Antibody mutations at the surface of TEM1

The binder covers a patch of the AP2/ERF and B3 domain-containing transcription repressor TEM1 made of short strands, their neighbouring loops, an acidic stretch leading into a helix, and a largely hydrophobic spot between helices. It is an antibody Fv, with VH and VL each numbered sequentially along the chain. Nothing here was made or assayed: all structures and binding effects are computed.

Target sequence: SSSVVLDSENGVETESRKLPSSKYKGVVPQPNGRWGAQIYEKHQRVWLGTFNEEEEAASSYDIAVRRFRGRDAVTNFKSQVDGNDAESAFLDAHSKAEIVDMLRKHTYADEFEQSRRKFVNG

Starting design: VH: QVQLVQSGSELKKPGASVKVSCKASGYTFTDYGMHWVRQAPGQGLEWMGWIDTYTGEPTYADDFKGRFVFSLDTSVSTAYLQISSLKAEDTAVYYCARGKRRNSFFFYWGQGTLVTVSS VL: DIVMTQSPLSLPVTPGEPASISCKSSQSLLGLNPEFTPLAWYLQKPGQSPQLLIYWASKRASGVPDRFSGSGSGTDFTLKISRVEAEDVGVYYCKQRKNGNAFGQGTKLEIK

Structure prediction before any mutation:
């Protein structure tokens, strides 16, 4: 009914506008154009981190759901992620908490790439 | 069909202000952010920042904090760039571009608005 | 800040010949899914607004001829034109979107 107005003098928002939703599973909008990723396990929300890219948040969900639910995971990008043996082995070698920590700290890509080189090269 | 139509060229003296408009059509205005890009004569493209058309909250690249102000009129699907205390080095073409959020690929651009600042 | 560095800055080409433009980022653009590498290429033809050519490092935008291809990952990216045509003249920019948006300096492609 009424437009949302930010009152900078008081520093309090009287009514905030809803942020745009995402078309990707597990992805929620965040302030300042960022995106959050989350997964539910046993009715508890597990926060996977905040990302600059909507597709990065979606990919973090895909990684988490593969670790949490194995081969039965339903991912955002299954057809475009080849599900290679190296990544499956990497996920299996780490606990759920370790994977979530890597996603939150934005270290997953580097750690997997390091492991992938060792896996492929022997 | 998505269109971004910008206001016409401006000739200003140093110290003046200018307000460039970018009118959007062909989509839901508040579903996509509006970005501003500067191109000085003979130079490359510089991202100036963006405004979240959903919340109205602007974000500026470091070099554009101060005299540059982004704003909106959602009732007419229009974004604005205002430059105050104009300097000769503000002479440039200013583009609006549509992007989903802060980090974007720019599929749609305005035609550009030349702002010339000379004494 | 992520700085994008292009080479060459000027690229004279004979029509029908291939062209290759390099773009290097000061920080890795490696992400969780290589399909979504946050790098784009834009072309600005003389007197026109920029237009998107390539997004996600290698995906052609709608209407872009298949003689244009993008490749690369991490810090090193390449735009290739397999056979340059007269209509390809202009300035080519790479741009990252991993943290904000930053353009390279541009590569001016000219017919010689």
């Amino acid at each position: 009914s009424s437009s949302v107005v930010l009152d900078s003098e008081n520093g309090v928002e009287t009514e905030s506008r809803k942020l745009p939703s995402s078309k990707y599973k597990g992805v929620v909008p965040q302030p300042n154009g960022r995106w959050g990723a989350q997964i539910y396990e046993k009715h508890q929300r597990v926060w996977l981190g905040t990302f600059n890219e909507e597709e990065e948040a979606a990919s973090s969900y895909d990684i988490a759901v593969r670790r949490f639910r194995g081969r039965d995971a339903v991912t955002n990008f299954k057809s475009q992620v080849d599900g290679n043996d190296a990544e499956s082995a990497f996920l299996d070698a780490h606990s759920k908490a370790e994977i979530v920590d890597m996603l939150r700290k934005h270290t997953y890509a580097d750690e997997f790439e390091q492991s992938r080189r060792k896996f492929v090269n022997g | 069909q998505v269109q971004l139509v910008q206001s016409g060229s401006e000739l200003k003296k140093p110290g003046a202000s200018v307000k460039v408009s970018c009118k959007a059509s062909g989509y839901t205005f508040t579903d996509y952010g509006m970005h501003w890009v500067r191109q000085a004569p003979g130079q490359g493209l510089e991202w100036m920042g963006w405004i979240d058309t959903y919340t109205g909250e602007p974000t500026y690249a470091d070099d554009f904090k101060g005299r540059f102000v982004f704003s909106l009129d959602t009732s007419v699907s229009t974004a604005y760039l205002q430059i105050s205390s104009l300097k000769a080095e503000d002479t440039a073409v200013y583009y609006c571009a549509r992007g989903k959020r802060r980090n974007s690929f720019f599929f749609y651009w305005g035609q550009g608005t030349l702002v010339t600042v000379s004494s | 800040d992520i700085v994008m560095t292009q080479s060459p800055l000027s690229l004279p080409v004979t029509p029908g010949e291939p062209a290759s433009i390099s773009c290097k980022s000061s920080q890795s653009l490696l992400g969780l899914n290589p399909e979504f590498t946050p790098l784009a290429w834009y072309l600005q033809k003389p007197g026109q607004s920029p237009q998107l050519l390539i997004y996600w490092a290698s995906k052609r935008a709608s209407g872009v001829p298949d003689r244009f291809s993008g490749s690369g990952s991490g810090t090193d990216f390449t735009l290739k034109i397999s056979r340059v045509e007269a209509e390809d003249v202009g300035v080519y920019y790479c741009k990252q979107r991993k943290n904000g948006n930053a353009f390279g300096q541009g590569t001016k492609l000219e017919i010689k």

Initially, VH lies over the target's Lys18 to Pro20 and the strands around Gly33, while VL covers the target from Asn52 to Ile63 and reaches Phe77, Leu103 and Tyr108. Each round is compared with the parent sequence, the best design up to that point.

In round 1, does VH Asp52Asn enhance affinity, reduce it or leave it alone? It is predicted to reduce it. Asp52, in CDR-H2, only grazes the target's Leu19, and the variant has no reliable pose. Asparagine keeps the size but removes the charge, a cost that so faint a contact does not explain.

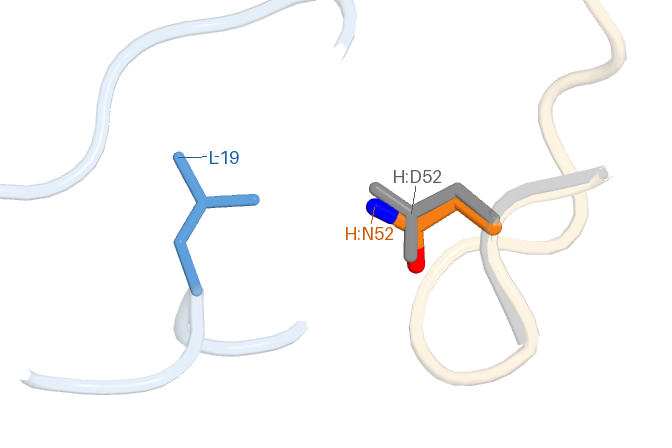
VH Asp52Asn near the target's Leu19, with the variant laid onto the earlier pose, the old side chain gray, the new one orange and the target blue. The close-ups each come from a single predicted structure, whose polar contacts are dashed; a bond that most other predictions lack is treated as absent in the text.

Is the binder worse than the parent sequence after VL Leu32Tyr/Asn99Arg in round 2? Yes, it is predicted to bind far worse. Leu32, in CDR-L1, nestles against the target's Glu56, Ser59, Ser60, Ile63, Leu103 and Tyr108, with a backbone hydrogen bond to Glu56. Asn99, in CDR-L3, merely brushes the target's Asn52. Both replacements are bulkier and no dependable pose emerges, but this round cannot divide the blame.

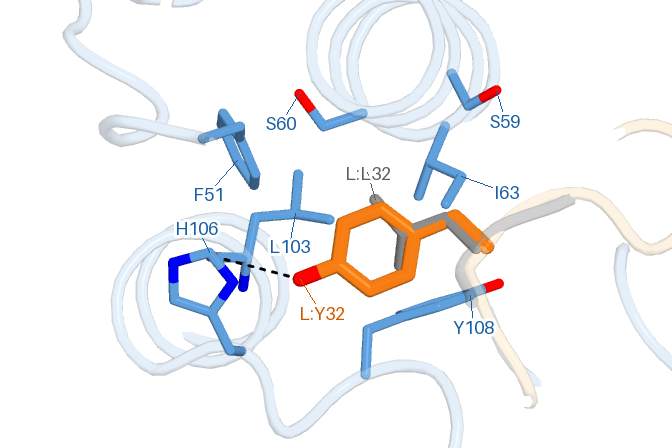
VL Leu32Tyr among target residues including Ser59, Ser60, Ile63, Leu103 and Tyr108.

How would binding shift with VL Phe36Tyr in round 3? It would likely weaken greatly. Phe36, in CDR-L1, rests against the target's Glu55 and Phe77, whereas the tyrosine variant cannot be placed with confidence. The added hydroxyl may lack room, or may be buried without a hydrogen-bond partner.

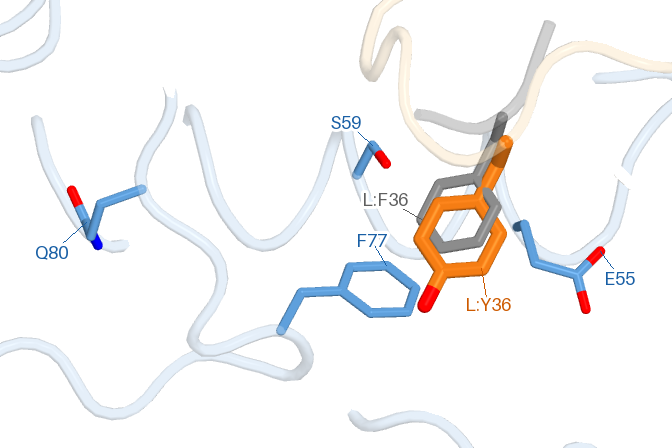
VL Phe36Tyr with the target's Glu55, Ser59, Phe77 and Gln80.

What is the verdict on VL Asn33Glu/Lys98Ala in round 4? The prediction is strongly detrimental. Asn33 lightly touches the target's Ser59 and Phe77, and Lys98 hydrogen-bonds through its backbone to the target's Asn52. The variant's pose is uncertain. Both mutations make VL more negative near an acidic surface, so repulsion is plausible, though neither is tried alone.

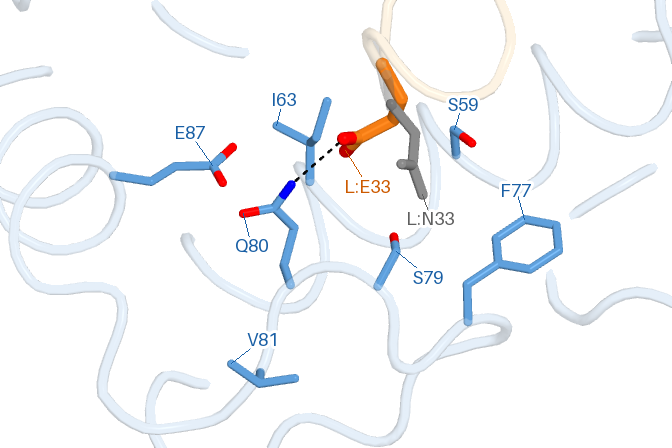
VL Asn33Glu near target residues including Ser59, Ile63, Phe77 and Gln80.

Does VL Leu32Tyr on its own, in round 5, make a weaker binder? Yes, a far weaker one is predicted. Leucine's snug fit between the target's helices again gives way to an unreliable pose, suggesting that a long, rigid ring with a polar tip does not fit there. This mutation could account for round 2 by itself, leaving the effect of VL Asn99Arg unknown.

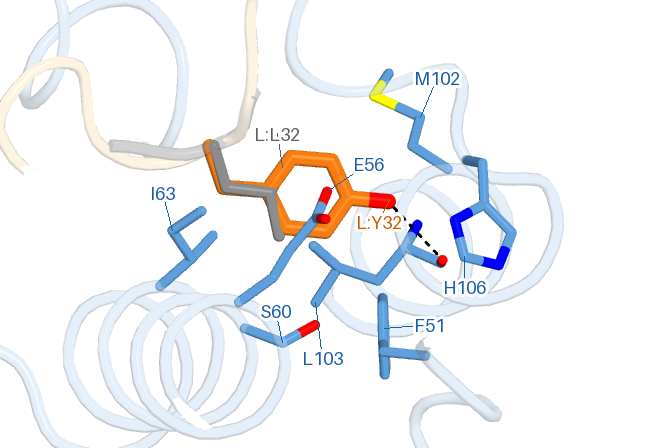
VL Leu32Tyr with target residues including Phe51, Glu56, Ile63 and Leu103.

How should VL Glu35Gln in round 6 be categorised? It is predicted to be affinity-enhancing. Glu35, in CDR-L1, has no lasting target contact, while glutamine skims the target's Phe77, Lys78 and Gln80. Those touches are light, so the gain may owe more to shedding a negative charge in a loop that faces an acidic region. The variant becomes the parent sequence.

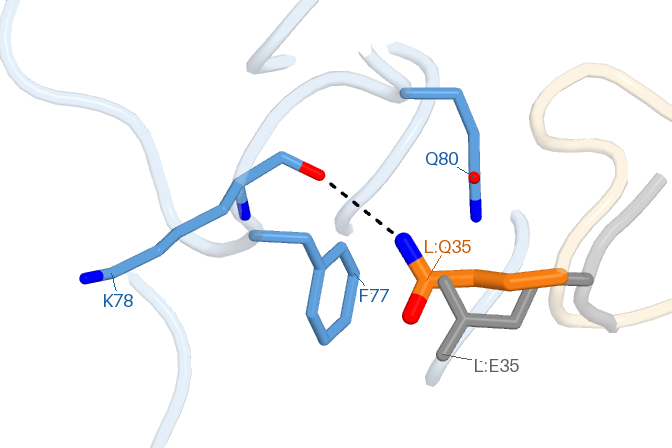
VL Glu35Gln beside the target's Phe77, Lys78 and Gln80.

Is this parent sequence a worse binder after VH Asp52Asn in round 7? Yes, the modelled binding is far worse. Asp52 now has no consistent target contact, yet replacing it again leaves the pose unresolved. Its role may be indirect, perhaps in shaping CDR-H2.

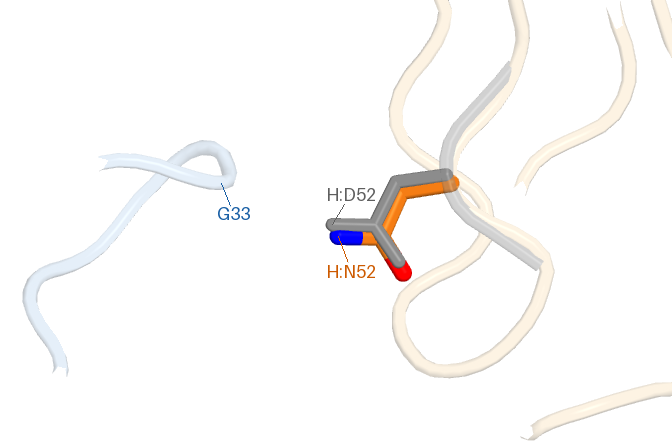
VH Asp52Asn near the target's Gly33, with the variant laid onto the earlier pose.

How would binding respond to VL Leu30Ile in round 8? It would probably strengthen greatly. Leu30 leans on the target's Ala109 and Glu113, whereas isoleucine only grazes Ala109. Elsewhere, VH Lys100 comes to rest on the target's Trp35. Since local contact shrinks, one possible explanation is that isoleucine, branched closer to the backbone, adjusts CDR-L1 and lets the whole Fv sit better. The mutation is carried forward.

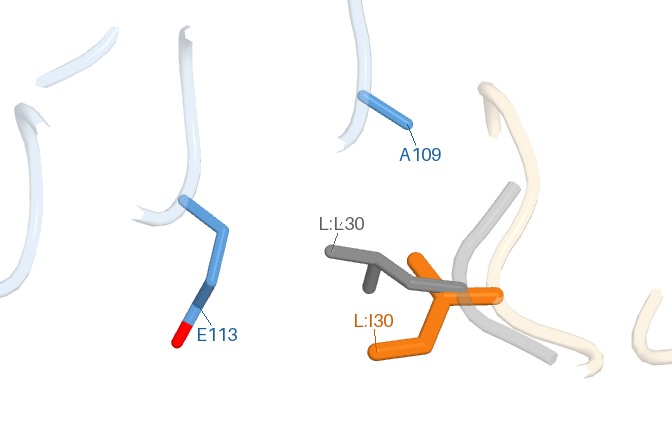
VL Leu30Ile with the target's Ala109 and Glu113.

What is the verdict on VH Asp52Asn in this background, in round 9? It is computed to be strongly detrimental. Unlike aspartate, asparagine lies against the target's Asn32, but the binder moves. VH Arg102 gains the target's Pro20 and Gly33, and VL Asn33 hydrogen-bonds to its Ser59. Meanwhile VH Trp50 leaves the target's Gly33, VH Lys100 leaves Trp35, and VH Arg101 loses its hydrogen bond to the Gln30 backbone. The new contacts apparently cannot replace that hold on the strands.

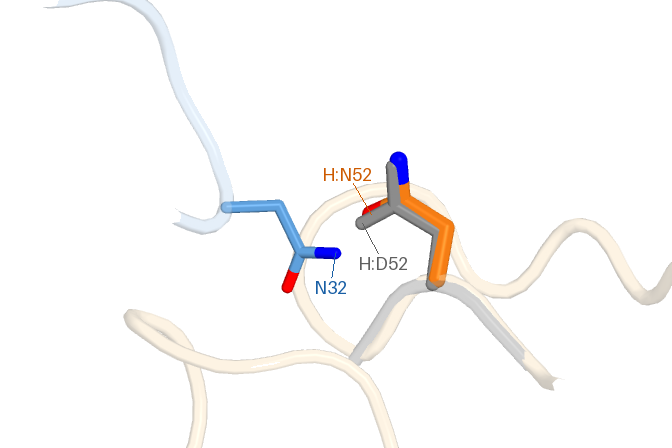
VH Asp52Asn beside the target's Asn32, with the old binder laid onto the new pose.

Does VH Phe105Arg in round 10 weaken the binder? No, predicted binding is about the same. Neither side chain at this CDR-H3 position keeps contact with the target, which may be why so drastic a chemical change matters little. The parent sequence stays.

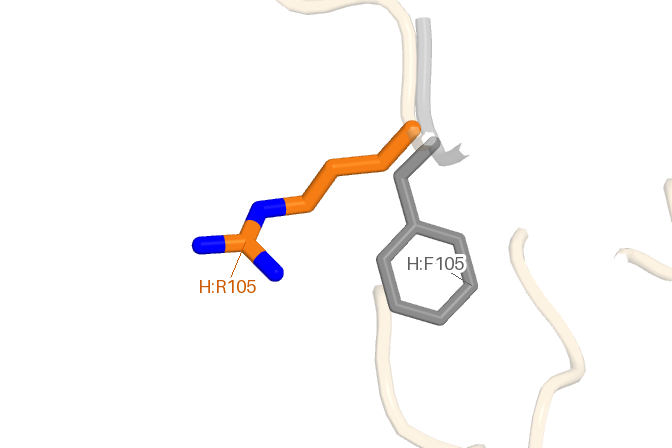
VH Phe105Arg, with no target residue close enough to be drawn.

Which category fits VH Gly99Ser in round 11? The prediction is affinity-reducing. Neither residue, at the base of CDR-H3, steadily touches the target, but the pose changes. VH Arg101 meets the target's Pro20, VH Arg102 forms a salt bridge with its Glu54, and VH Ser104 hydrogen-bonds to its Glu53. However, VH Trp50 loses the target's Gly33, and VH Tyr54 loses both its packing and its hydrogen bond at Lys18. Glycine may permit a loop shape that even a small side chain disturbs.

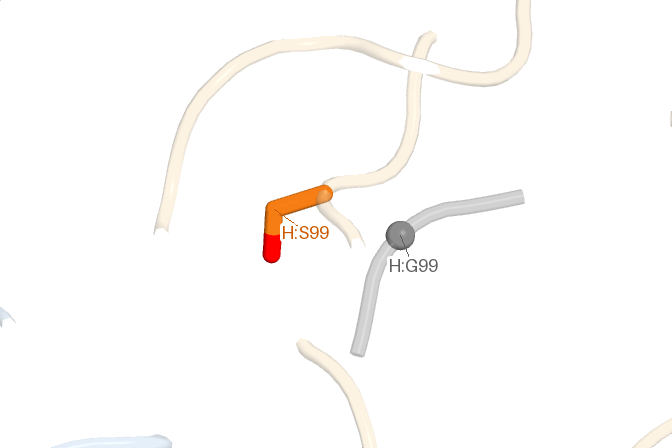
VH Gly99Ser, with no target residue near enough to appear.

Is the binder worse after VH Arg101Asn in round 12? Yes, it is expected to bind far worse. Arg101, in CDR-H3, lies on the target's Gly33 and Trp35 and hydrogen-bonds to the backbone of Gln30 and Arg34. Asparagine only brushes the target's Gly33, Asn52 and Glu53. The binder shifts, and VH Trp50, Tyr54 and Lys100 lose packing. Asparagine seems too short to reproduce arginine's combination of reach, flat packing surface and hydrogen-bond donors.

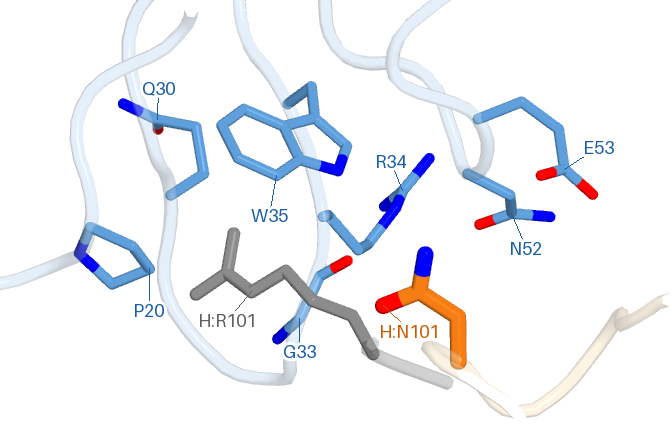
VH Arg101Asn among target residues including Gln30, Gly33, Arg34 and Trp35.

How would binding change with VH Asp31Ser/VL Arg97Asn in round 13? It would probably strengthen. VH Asp31, in CDR-H1, has no regular contact, while serine lightly meets the target's Pro20. VL Arg97, in CDR-L3, gives up salt bridges to the target's Glu53 and Glu55, and asparagine just skims Glu53. These contacts do not explain the gain, and neither mutation can be credited alone, but the salt bridges appear dispensable in this combination. Both mutations enter the parent sequence.

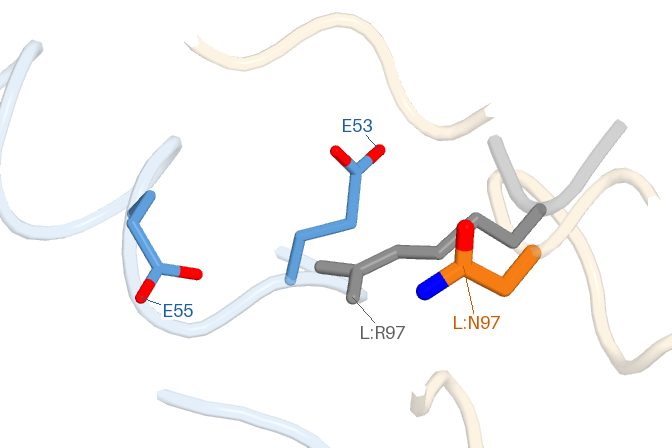
VL Arg97Asn with the target's Glu53 and Glu55.

What is the verdict on VH Arg101Asn/VL Ile30Leu in round 14? The pair is predicted to be strongly detrimental. Arg101 covers the target's Pro29, Gly33 and Trp35 and bonds to the strand backbone; asparagine instead hydrogen-bonds to the backbone of the target's Asn52. The restored VL Leu30 touches the target's Glu113, where isoleucine has no stable contact. The pose moves, and VH Trp50 and Lys100 lose their hold on the strands. Earlier rounds cast suspicion on both mutations.

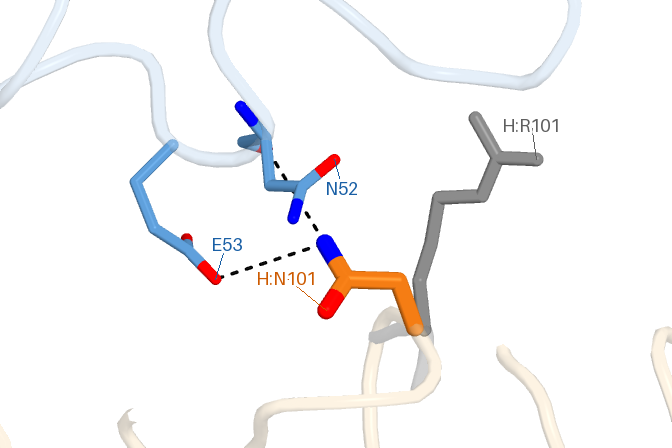
VH Arg101Asn near the target's Asn52 and Glu53, with the old binder laid onto the new pose.

Does VH Arg101Asn alone, in round 15, make a weaker binder? Yes, a far weaker one by prediction, even with VL Ile30 retained. Of arginine's contacts, asparagine keeps only the target's Gly33. In the altered pose, VL Gln35 gains a hydrogen bond to the target's Lys78 backbone, but VH Lys100 leaves Trp35 and VL Leu32 loses its bond to Glu56. Arg101 thus appears to help position both chains.

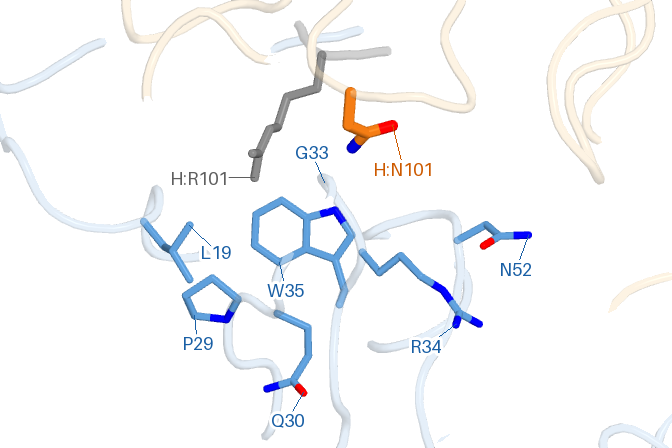
VH Arg101Asn with target residues including Pro29, Gln30, Gly33, Arg34 and Trp35.

How should VH Tyr54Arg/VL Leu32Thr in round 16 be categorised? It is predicted to be affinity-reducing. Tyr54 lies along the target's Lys18, Leu19 and Pro20 and hydrogen-bonds to the Lys18 backbone, while arginine holds no contact. Threonine keeps the backbone bond to the target's Glu56, adds another hydrogen bond there and still touches Ser59 and Ile63, but loses Ser60, Leu103 and Tyr108. The binder shifts, and VL Asn33 bonds to the target's Ser59. Lost packing at either position could be responsible.

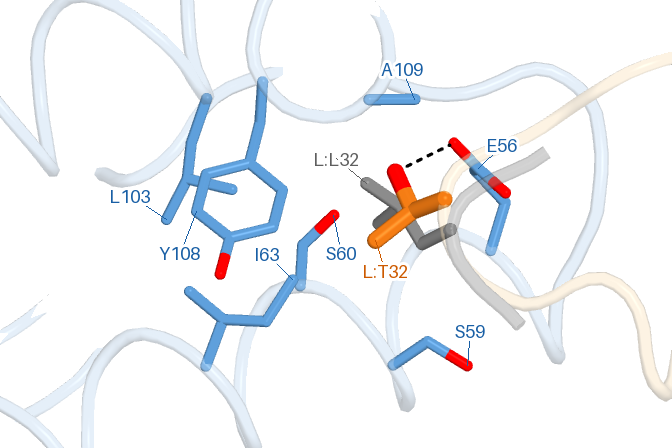
VL Leu32Thr among target residues including Glu56, Ser59, Ile63, Leu103 and Tyr108.

The best design overall comes from round 13 and carries VH Asp31Ser with VL Leu30Ile/Glu35Gln/Arg97Asn. Its modelled interface is confident, and it is predicted to bind far better than the starting design.

Final design: VH: QVQLVQSGSELKKPGASVKVSCKASGYTFTSYGMHWVRQAPGQGLEWMGWIDTYTGEPTYADDFKGRFVFSLDTSVSTAYLQISSLKAEDTAVYYCARGKRRNSFFFYWGQGTLVTVSS VL: DIVMTQSPLSLPVTPGEPASISCKSSQSLIGLNPQFTPLAWYLQKPGQSPQLLIYWASKRASGVPDRFSGSGSGTDFTLKISRVEAEDVGVYYCKQNKNGNAFGQGTKLEIK

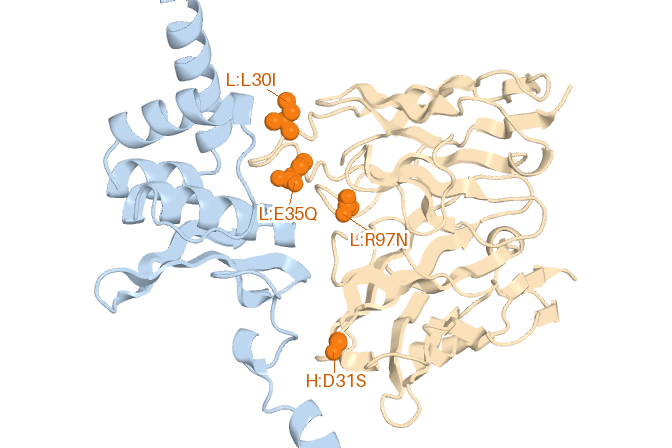
The whole final complex, with the target pale blue, the binder pale orange and side chains that differ from the start as orange spheres.

On the target's strands, the predictions favor a long, hydrogen-bond-donating arginine at VH 101, supported by VH Trp50 and Arg102 on Gly33 and VH Lys100 on Trp35. The aromatic VH Tyr54 covers the target's Lys18 to Pro20, and VH Asn103 and VL Lys98 meet its Asn52. On the helical side, they favor a medium-sized aliphatic leucine at VL 32 and a plain phenyl ring at VL 36, with VL Trp56 also against the target's Glu55. At the margins, they prefer isoleucine at VL 30, neutral glutamine at VL 35, and VH Ser31 together with VL Asn97.

The predictions argue against tyrosine at VL 32 or 36, shortening VH Arg101 to asparagine, and disturbing VH Asp52 or Gly99, which matter despite little direct contact. New polar contacts do not appear to compensate for a pose that loosens the hold on the target's Gly33 and Trp35.